Side-chain swaps in a minibinder against a Rhodoblastus flavin reductase like protein

The chemical problem at this site was how to cover exposed hydrocarbon while accommodating the polar groups around it. On the target, a flavin reductase like domain-containing protein from Rhodoblastus, leucines, alanines and a proline lay in loops among charged side chains and backbone amides, which are costly to bury without a partner. All structures and binding effects here were computed, not measured.

Target sequence: MIDPKDYRDAMSALASPVHIIATDGKAGPAGLTVTALASVTDSPATLLVCVNRETASAPRFIDNGFFTVNSLAAQDRELSDIFAGRTDEHFEKKFTHGLWKRSVNGQPALLSALACFECKLTEVKDVGTHHIFFGEVLAVARPAAGPSLIYHHRAYGRVGD

Starting binder: MDEDHRDFVEVVREKAEKSPNSKKLFKLLDEQIEAYKRGDTEEKQRLLRKIVRILLKDSIAAN

In silico complex, binder last:
Amino acid sequence: MIDPKDYRDAMSALASPVHIIATDGKAGPAGLTVTALASVTDSPATLLVCVNRETASAPRFIDNGFFTVNSLAAQDRELSDIFAGRTDEHFEKKFTHGLWKRSVNGQPALLSALACFECKLTEVKDVGTHHIFFGEVLAVARPAAGPSLIYHHRAYGRVGD
Amino acid sequence: MDEDHRDFVEVVREKAEKSPNSKKLFKLLDEQIEAYKRGDTEEKQRLLRKIVRILLKDSIAAN
């Protein structure tokens, strides 16, 4: 079995767009910075996001059953840190940072996002330490434009000046 | 004005009213709205980026 550190080191060489996933509903609001996102298929439009099962907000995503994926522009670097849990702020207080509105289906949606995908959580699959959230995409928005926020070699960068 | 831009303007006005940078933010917002109306996408997005950065700094400093 490969050493997890060797795996993480190799994965850090991949340049990844940075996103915030966000939810609200019966379990309350939550948001979380992620890079582990993939398009699965466009028929029906489906994406996946991987979330550590130990993340305190993960149960809220599961119980609410809906979420948005907010792809970050470079100007939202600090927002990425806030939603990555690099502050001690409770879930609701994190949303005092950034320009949030309600999506067409009532989910938090970032007005500075390069793209916002509103998803219904259709399946949760557990693999080792992580959940895989499968989301059927119900709606999309592109409220802002500009350079993408990237995470590469464990540091922020940008693409698309 | 499309719905996303209208929502952006509304949220910015609410936060700017409460900001220590209120005067600057309202000026930038007026300029951003004018850039939007004339179809100057580059200037619109440049002003959006400035507004977002100021508001993020405001909220971080307040917490």
């Amino acid at each position: 079995m490969i050493d997890p550190k060797d795996y993480r080191d190799a994965m850090s060489a991949l340049a990844s767009p940075v996103h915030i996933i966000a939810t609200d509903g019966k379990a309350g609001p939550a948001g979380l910075t992620v890079t582990a996102l993939a398009s699965v298929t466009d028929s029906p439009a489906t994406l996946l996001v991987c979330v550590n099962r130990e993340t305190a907000s993960a149960p809220r995503f599961i119980d609410n059953g809906f979420f948005t994926v907010n792809s970050l522009a470079a100007q939202d670097r600090e927002l990425s840190d806030i939603f990555a849990g690099r502050t001690d702020e409770h879930f609701e207080k994190k949303f005092t940072h950034g320009l949030w509105k309600r999506s067409v289906n009532g989910q938090p949606a970032l007005l500075s996002a390069l793209a916002c995908f509103e998803c219904k959580l259709t399946e949760v699959k557990d693999v080792g330490t992580h959940h895989i959230f499968f989301g059927e995409v119900l709606a999309v928005a592109r409220p802002a434009a500009g350079p993408s926020l990237i995470y590469h070699h464990r540091a922020y960068g940008r693409v698309g000046d | 004005m499309d719905e996303d831009h209208r929502d952006f303007v509304e949220v910015v006005r609410e936060k700017a009213e409460k900001s220590p940078n209120s005067k600057k933010l309202f000026k930038l917002l007026d300029e951003q709205i004018e850039a939007y109306k004339r179809g100057d996408t580059e200037e619109k997005q440049r002003l959006l980026r400035k507004i977002v950065r100021i508001l993020l700094k405001d909220s971080i400093a307040a917490n």

The binder used its first helix to cover target Leu99, Lys101 and Leu111, while its third ran from target Ala145 past Gln75 to His97. Below, every swapped residue belongs to the binder, and the partners it touched or is pictured with belong to the target. The starting binder served as the first working design.

1. The first mutant combined Glu42 to Lys with Leu48 to Tyr in the third helix. Glu42 had no lasting partner, and Leu48 rested on Ala144. The pair was predicted to be unfavorable for binding. Lys42 stayed free and Tyr48 lay against Gln75 and Ser112, while binder Gln45 lost Ala144 and its hydrogen bond to Ala145. The larger ring may have displaced that loop.

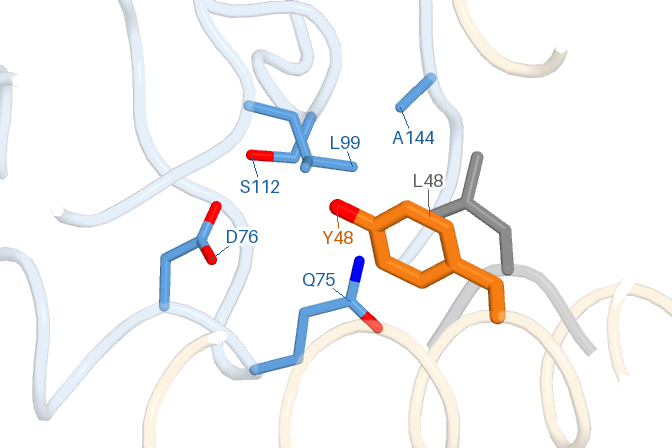
Leu48 to Tyr near Gln75, Ser112 and Ala144, with the old side chain gray, the new one orange and target residues blue. The close-ups each come from a single predicted structure, whose polar contacts are dashed; the text counts only contacts that most of the models share.

2. Arg49 to Gln changed a third-helix residue that leaned on Gln75. This mutant was classed as affinity-neutral in the prediction and was not kept. Glutamine still reached Gln75, suggesting that this contact did not need a positive charge.

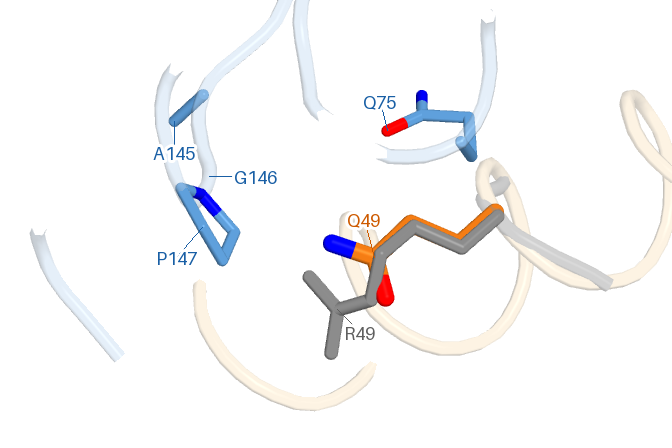
Arg49 to Gln beside target Gln75 and Ala145.

3. Asp7 to Glu and Lys15 to Thr altered the first helix. Asp7 had formed a salt bridge with Lys101 and touched Leu111; Lys15 had lain across Leu99 and hydrogen-bonded to the Thr96 backbone. The variant lost much of its predicted affinity. It could not be placed reliably, perhaps because threonine lacked lysine's reach or the longer acid fitted poorly.

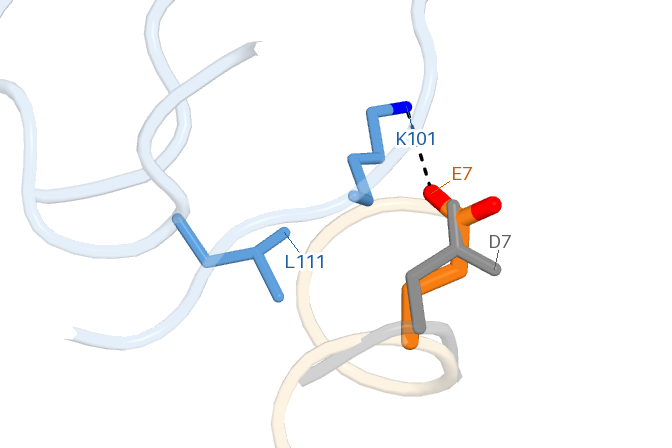
Asp7 to Glu with target Lys101 and Leu111.

4. Val12 to Ile added one carbon to a first-helix side chain touching Leu99. The swap was computed to be strongly unfavorable for binding. Ile12 kept that contact, but binder Asp4, Asp7 and Phe8 lost Pro143, Leu111 and Leu99, respectively. Although binder Leu56 gained Glu78, the extra bulk seemed to have pried the first helix away.

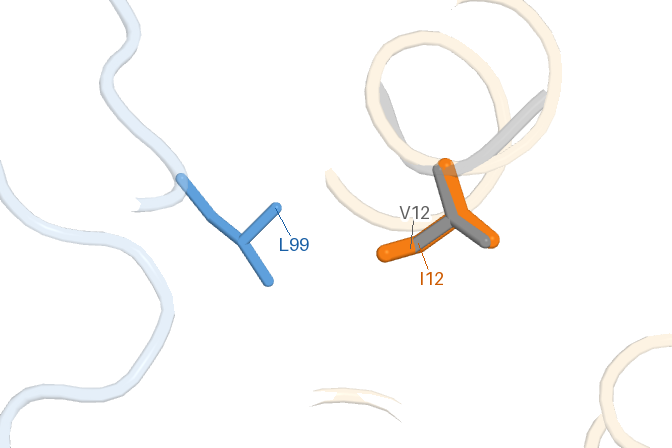
Val12 to Ile next to target Leu99.

5. Arg53 to Lys came with Ser59 to Thr in the third helix. Arg53 had only grazed Gln75, whereas Ser59 sat against His97 and hydrogen-bonded to it. The predicted classification was affinity-reducing. Both replacements preserved those contacts, and only the distant binder Asp4 lost Pro143, so the contacts offered no clear explanation.

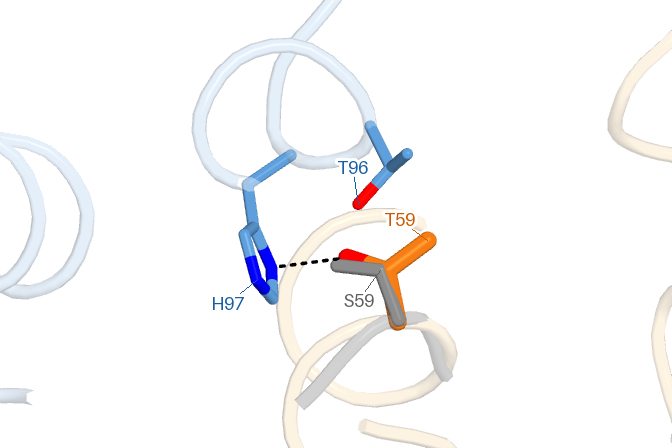
Ser59 to Thr near target Thr96 and His97.

6. Val11 to Met and Gln45 to Glu involved both binding helices. Val11 had nestled against Leu99 and Leu111, and Gln45 had covered Ala144 and Ala145, bonding to the latter's backbone. The variant's modelled affinity fell steeply. No dependable complex emerged. Methionine may have crowded the leucines, and glutamate lacked the hydrogen-bond donor of glutamine's amide.

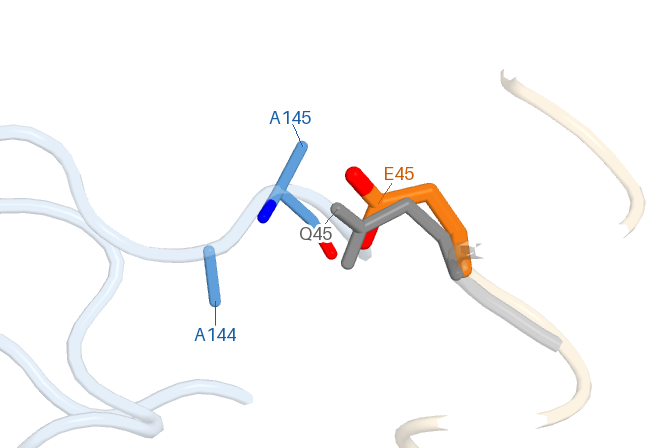
Gln45 to Glu, overlaid on the earlier design's pose, by target Ala144 and Ala145.

7. Val11 to Tyr was paired with Val52 to Gln, replacing the valine on Leu99 and Leu111 and a third-helix valine on Gln75. Together they were predicted to be highly unfavorable for binding. The binder's position became uncertain. Both swaps put larger, more polar groups where there was probably little room.

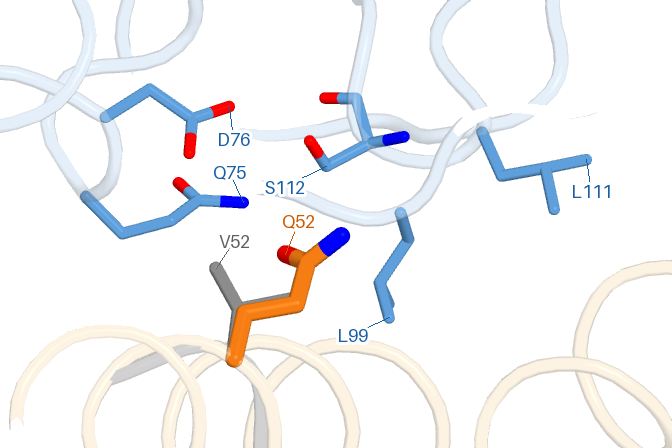
Val52 to Gln, superimposed on the earlier pose, among target Gln75, Leu99 and Ser112.

8. Phe8 to Trp enlarged a first-helix ring on Leu99, and Asn63 to Met replaced the terminal residue that hydrogen-bonded to Glu89 and His97. The mutant was computed to be strongly affinity-reducing. Trp8 reached Leu99 and Leu111, and Met63 touched His97 without either bond. Binder Asp7 lost Leu111 and binder Ile60 lost Ile82, so the new packing may have come at its neighbors' expense.

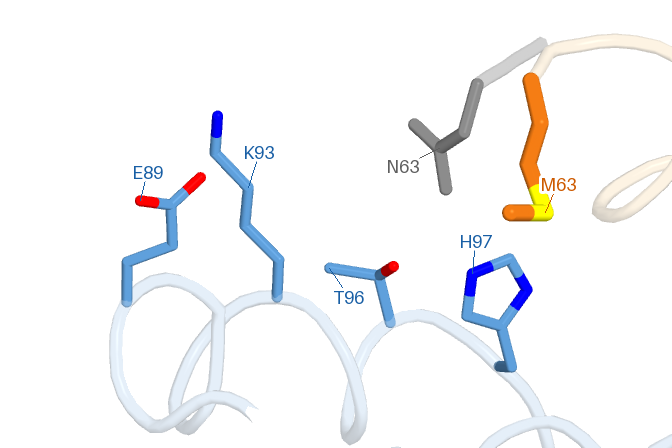
Asn63 to Met with target Glu89 and His97.

9. Leu48 to Arg and Arg49 to Thr replaced adjacent residues lying on Ala144 and Gln75, respectively. This variant suffered a large loss of predicted affinity. No trustworthy arrangement was found. A charge facing alanine's methyl group could have been costly, as could threonine, whose branching near the backbone suits helices poorly.

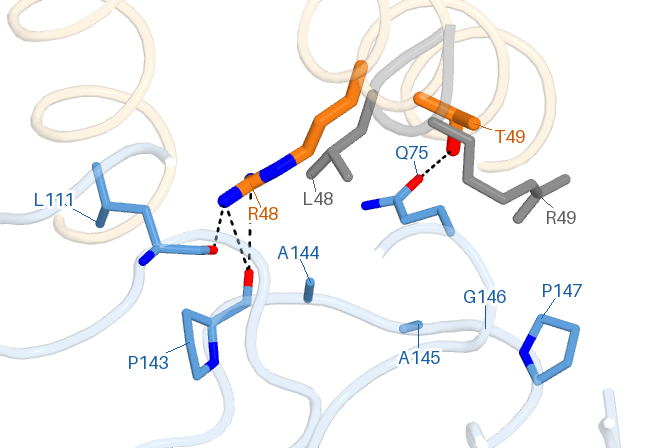
Leu48 to Arg and Arg49 to Thr near target Gln75, Ala144 and Ala145.

10. Phe8 to Pro removed the ring on Leu99, while Arg49 to His shortened the side chain on Gln75. The combination was modelled as very unfavorable for binding. Its contacts could not be assigned with confidence. Proline, lacking the backbone hydrogen that a helix needs, was the likelier culprit, though it was not tested alone.

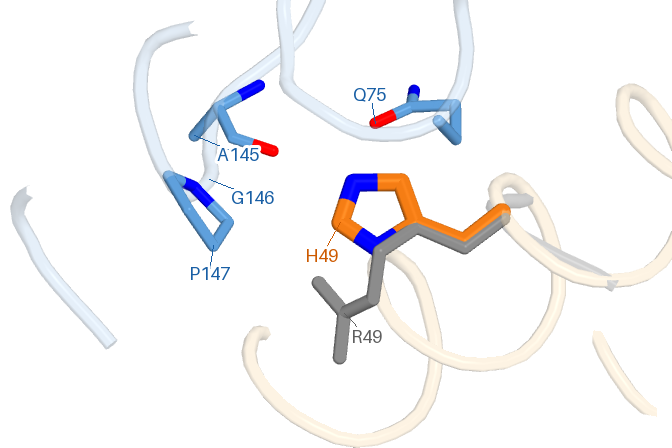
Arg49 to His, laid onto the earlier pose, beside target Gln75 and Gly146.

11. Lys15 to Tyr, by itself, replaced the side chain that crossed Leu99 and bonded to the Thr96 backbone. The prediction classed this mutant as severely affinity-reducing. It had no well-defined placement. A rigid ring probably could not mimic lysine, which offered a flexible hydrocarbon stem to the leucine and a donor at its tip.

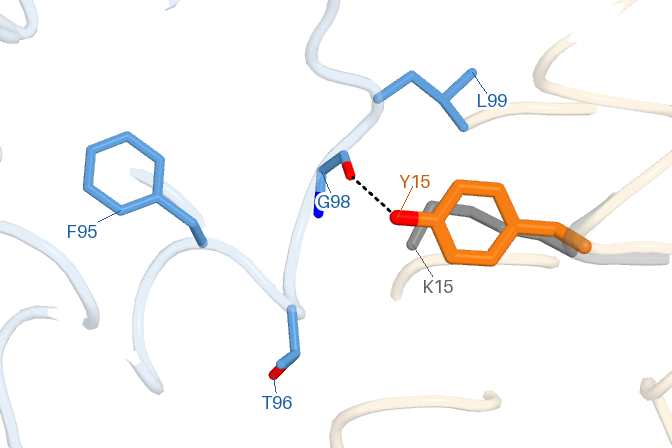
Lys15 to Tyr by target Thr96, Gly98 and Leu99.

12. Asn63 to Leu removed the side-chain amide that bonded to Glu89 and His97. The variant roughly kept its predicted affinity and was not adopted. Leucine lay against the same partners without hydrogen bonds, suggesting that those bonds were worth little at a chain end, where water could compete for them.

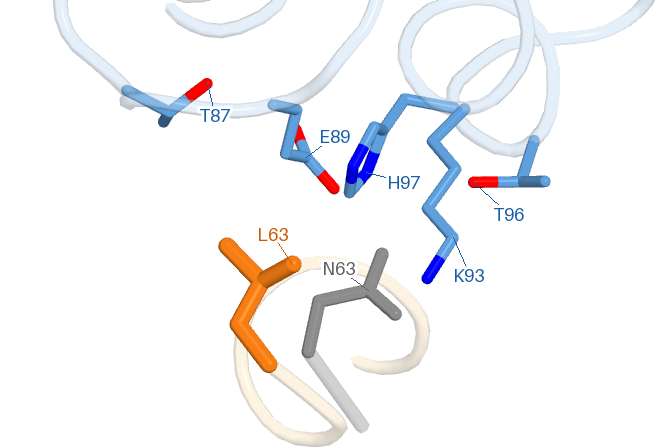
Asn63 to Leu alongside target Glu89 and His97.

13. Asp4 to Leu changed a residue early in the first helix that had a salt bridge to Lys101 and touched Pro143. The swap was predicted to be favorable for binding, and this mutant became the working design. Leu4 kept Pro143 and gave up the bridge; binder Leu56 gained Glu78, while binder Val12 eased off Leu99. Covering the proline ring with hydrocarbon plausibly outweighed the ion pair, especially with binder Asp7 still serving Lys101.

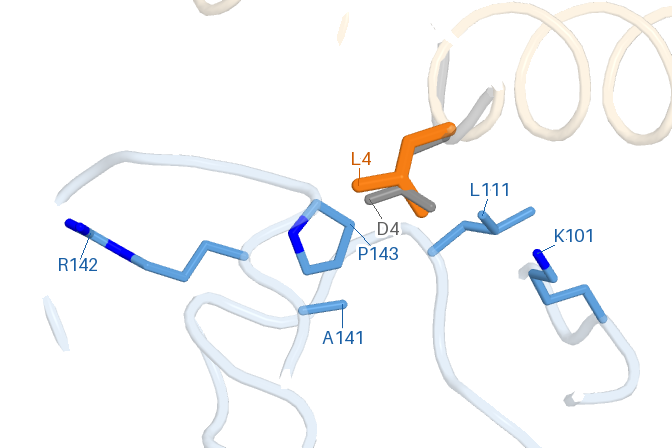
Asp4 to Leu among target Lys101, Ala141 and Pro143.

14. Lys15 to Tyr recurred, now with Leu4 in the binder. The lysine had still been touching Leu99 and bonding to the Thr96 backbone. The variant again lost a great deal of computed affinity. Its placement was once more unreliable, which pointed to a local mismatch that Leu4 could not offset.

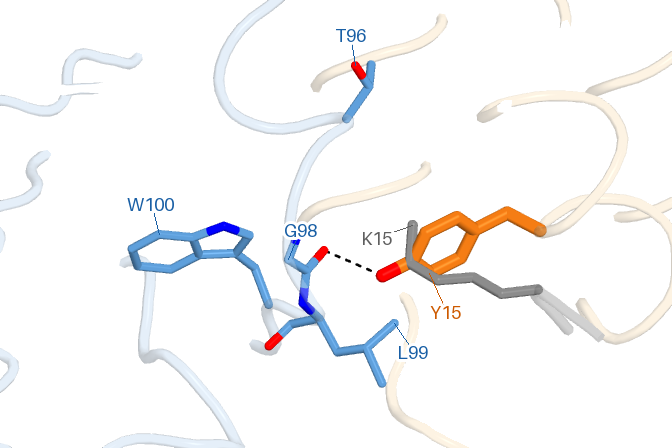
Lys15 to Tyr near target Thr96, Leu99 and Trp100.

15. Gln45 to Asn and Val52 to Ala shortened two third-helix side chains. Gln45 had touched Ala144 and Ala145 and made a backbone hydrogen bond, while Val52 lay on Gln75 and Ser112. The pair was favorable for modelled binding and entered the working design. Asn45 retained only packing against Ala145, and Ala52 brushed Gln75, Leu99 and Ser112. Binder Leu48 gained Ser112, though binder Asp7 lost Leu111. Less bulk may have let the helix settle closer, but neither swap could be credited separately.

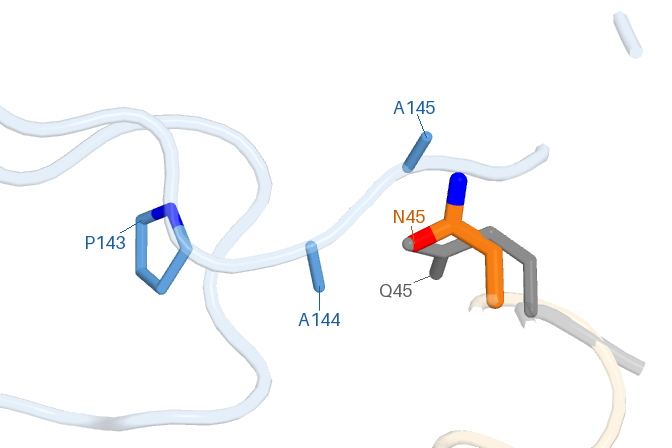
Gln45 to Asn beside target Pro143, Ala144 and Ala145.

16. Phe8 to Ile replaced the ring on Leu99, and Leu56 to Lys replaced a third-helix leucine on Glu78 and Leu79. The mutant's computed classification was sharply affinity-reducing. No credible bound geometry resulted. Isoleucine may have covered Leu99 poorly, and any attraction of lysine to Glu78 may not have repaid placing a charge beside Leu79.

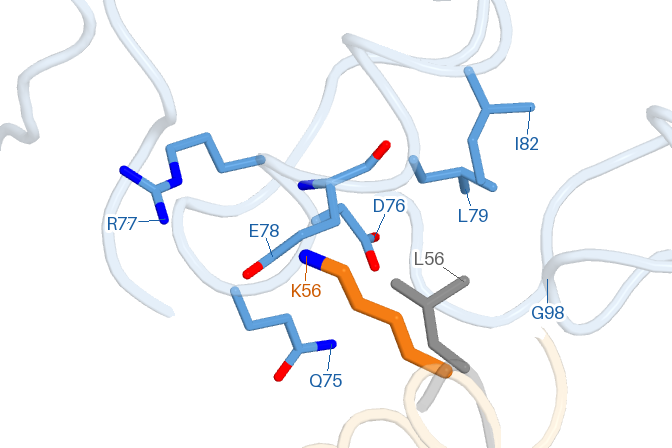
Leu56 to Lys, overlaid on the earlier pose, near target Glu78 and Leu79.

17. Leu4 to Tyr and Val12 to Leu enlarged one residue resting on Pro143 and another that by then only skimmed Leu99. The variant was expected to lose affinity heavily. Its orientation remained unresolved. Crowding at binder position 12 would have matched the isoleucine result, although the tyrosine could also have been responsible.

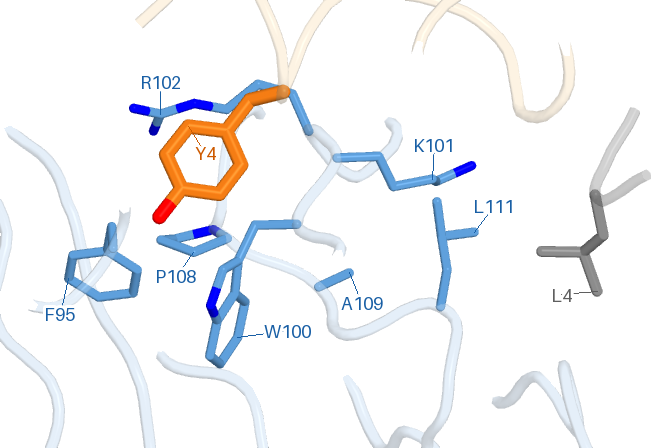
Leu4 to Tyr, superimposed on the earlier pose, with target Lys101 and Leu111.

18. Arg49 to Gln was combined with Asn63 to Thr. In the working design, Arg49 touched Gln75 and Gly146 and bonded to the Ala145 backbone, while Asn63 had no persistent partner. The swaps were predicted to be favorable for binding, and both were kept. Gln49 hydrogen-bonded to the backbones of Ser112 and Ala145, Thr63 grazed His97, and binder Leu55 gained Leu99. Glutamine had been neutral in mutant 2, so its bridge between two loops may have depended on the intervening swaps, though Thr63 might also have contributed.

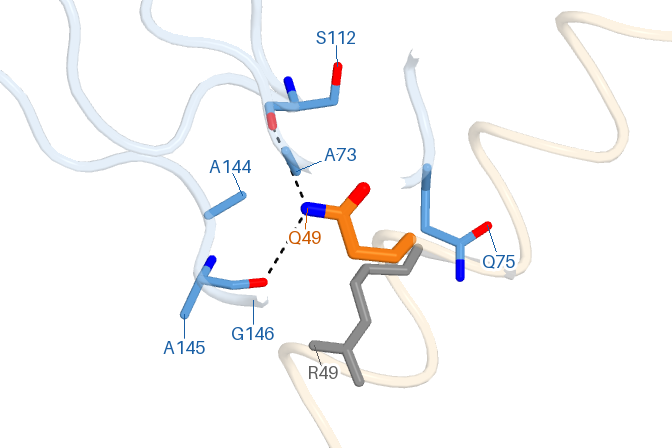
Arg49 to Gln among target Gln75, Ser112 and Ala145.

19. Phe8 to Arg and Asn45 to Ala changed the residues lying on Leu99 and Ala145, respectively. This mutant was classed as strongly affinity-reducing in the prediction. The binder could not be positioned with any certainty. Arginine probably suited the leucine surface poorly, and alanine may have been too short to reach the loop.

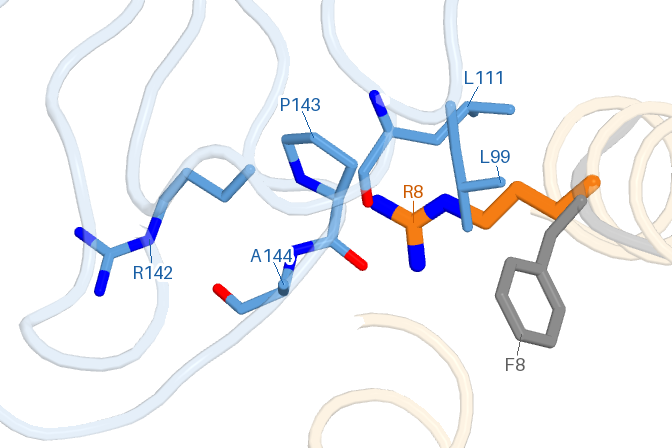
Phe8 to Arg, laid onto the earlier pose, by target Leu99, Leu111 and Pro143.

The best design was mutant 18, which was predicted to bind far better than the start and had a confidently modelled interface. It carried Asp4 to Leu, Gln45 to Asn, Arg49 to Gln, Val52 to Ala and Asn63 to Thr.

Final binder: MDELHRDFVEVVREKAEKSPNSKKLFKLLDEQIEAYKRGDTEEKNRLLQKIARILLKDSIAAT

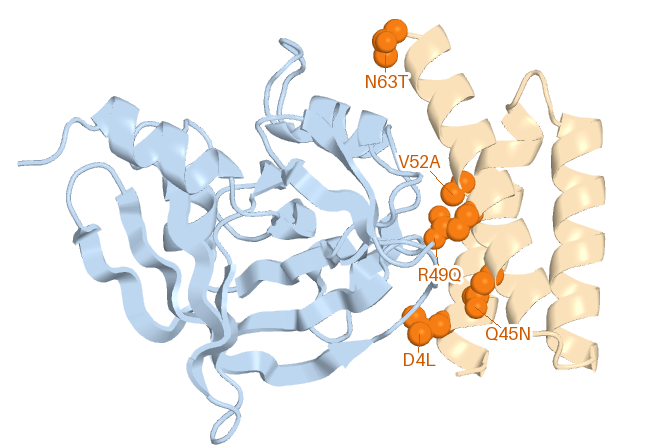
The whole final complex, with the target pale blue, the binder pale orange and side chains that differ from the start as orange spheres.

The predictions favored a closely fitted nonpolar cover for target Leu99, supplied by binder Phe8, Val11, Ala52, Leu55 and the stem of Lys15, with Val11 also reaching target Leu111. At binder position 4 they preferred leucine to an acid against target Ala141 and Pro143, while binder Asp7 maintained the salt bridge to target Lys101.

Along the third helix they favored the compact pairing of Asn45 and Ala52, leucine at 48 against target Ser112 and Ala144, and, alongside Thr63, a glutamine at 49 that bonded to two target loops. Binder Leu56 and Ile60 supplied hydrocarbon for target Leu79 and Ile82, and binder Ser59 offered a small hydroxyl group to target His97.

The predictions argued against extra bulk at binder position 12 and tyrosine at 15. On the less direct evidence of paired swaps, they also disfavored replacing Phe8, enlarging Val11 or putting charges at 48 and 56. Overall, they rewarded side chains sized to the available space more than sheer bulk or the retention of every polar bond.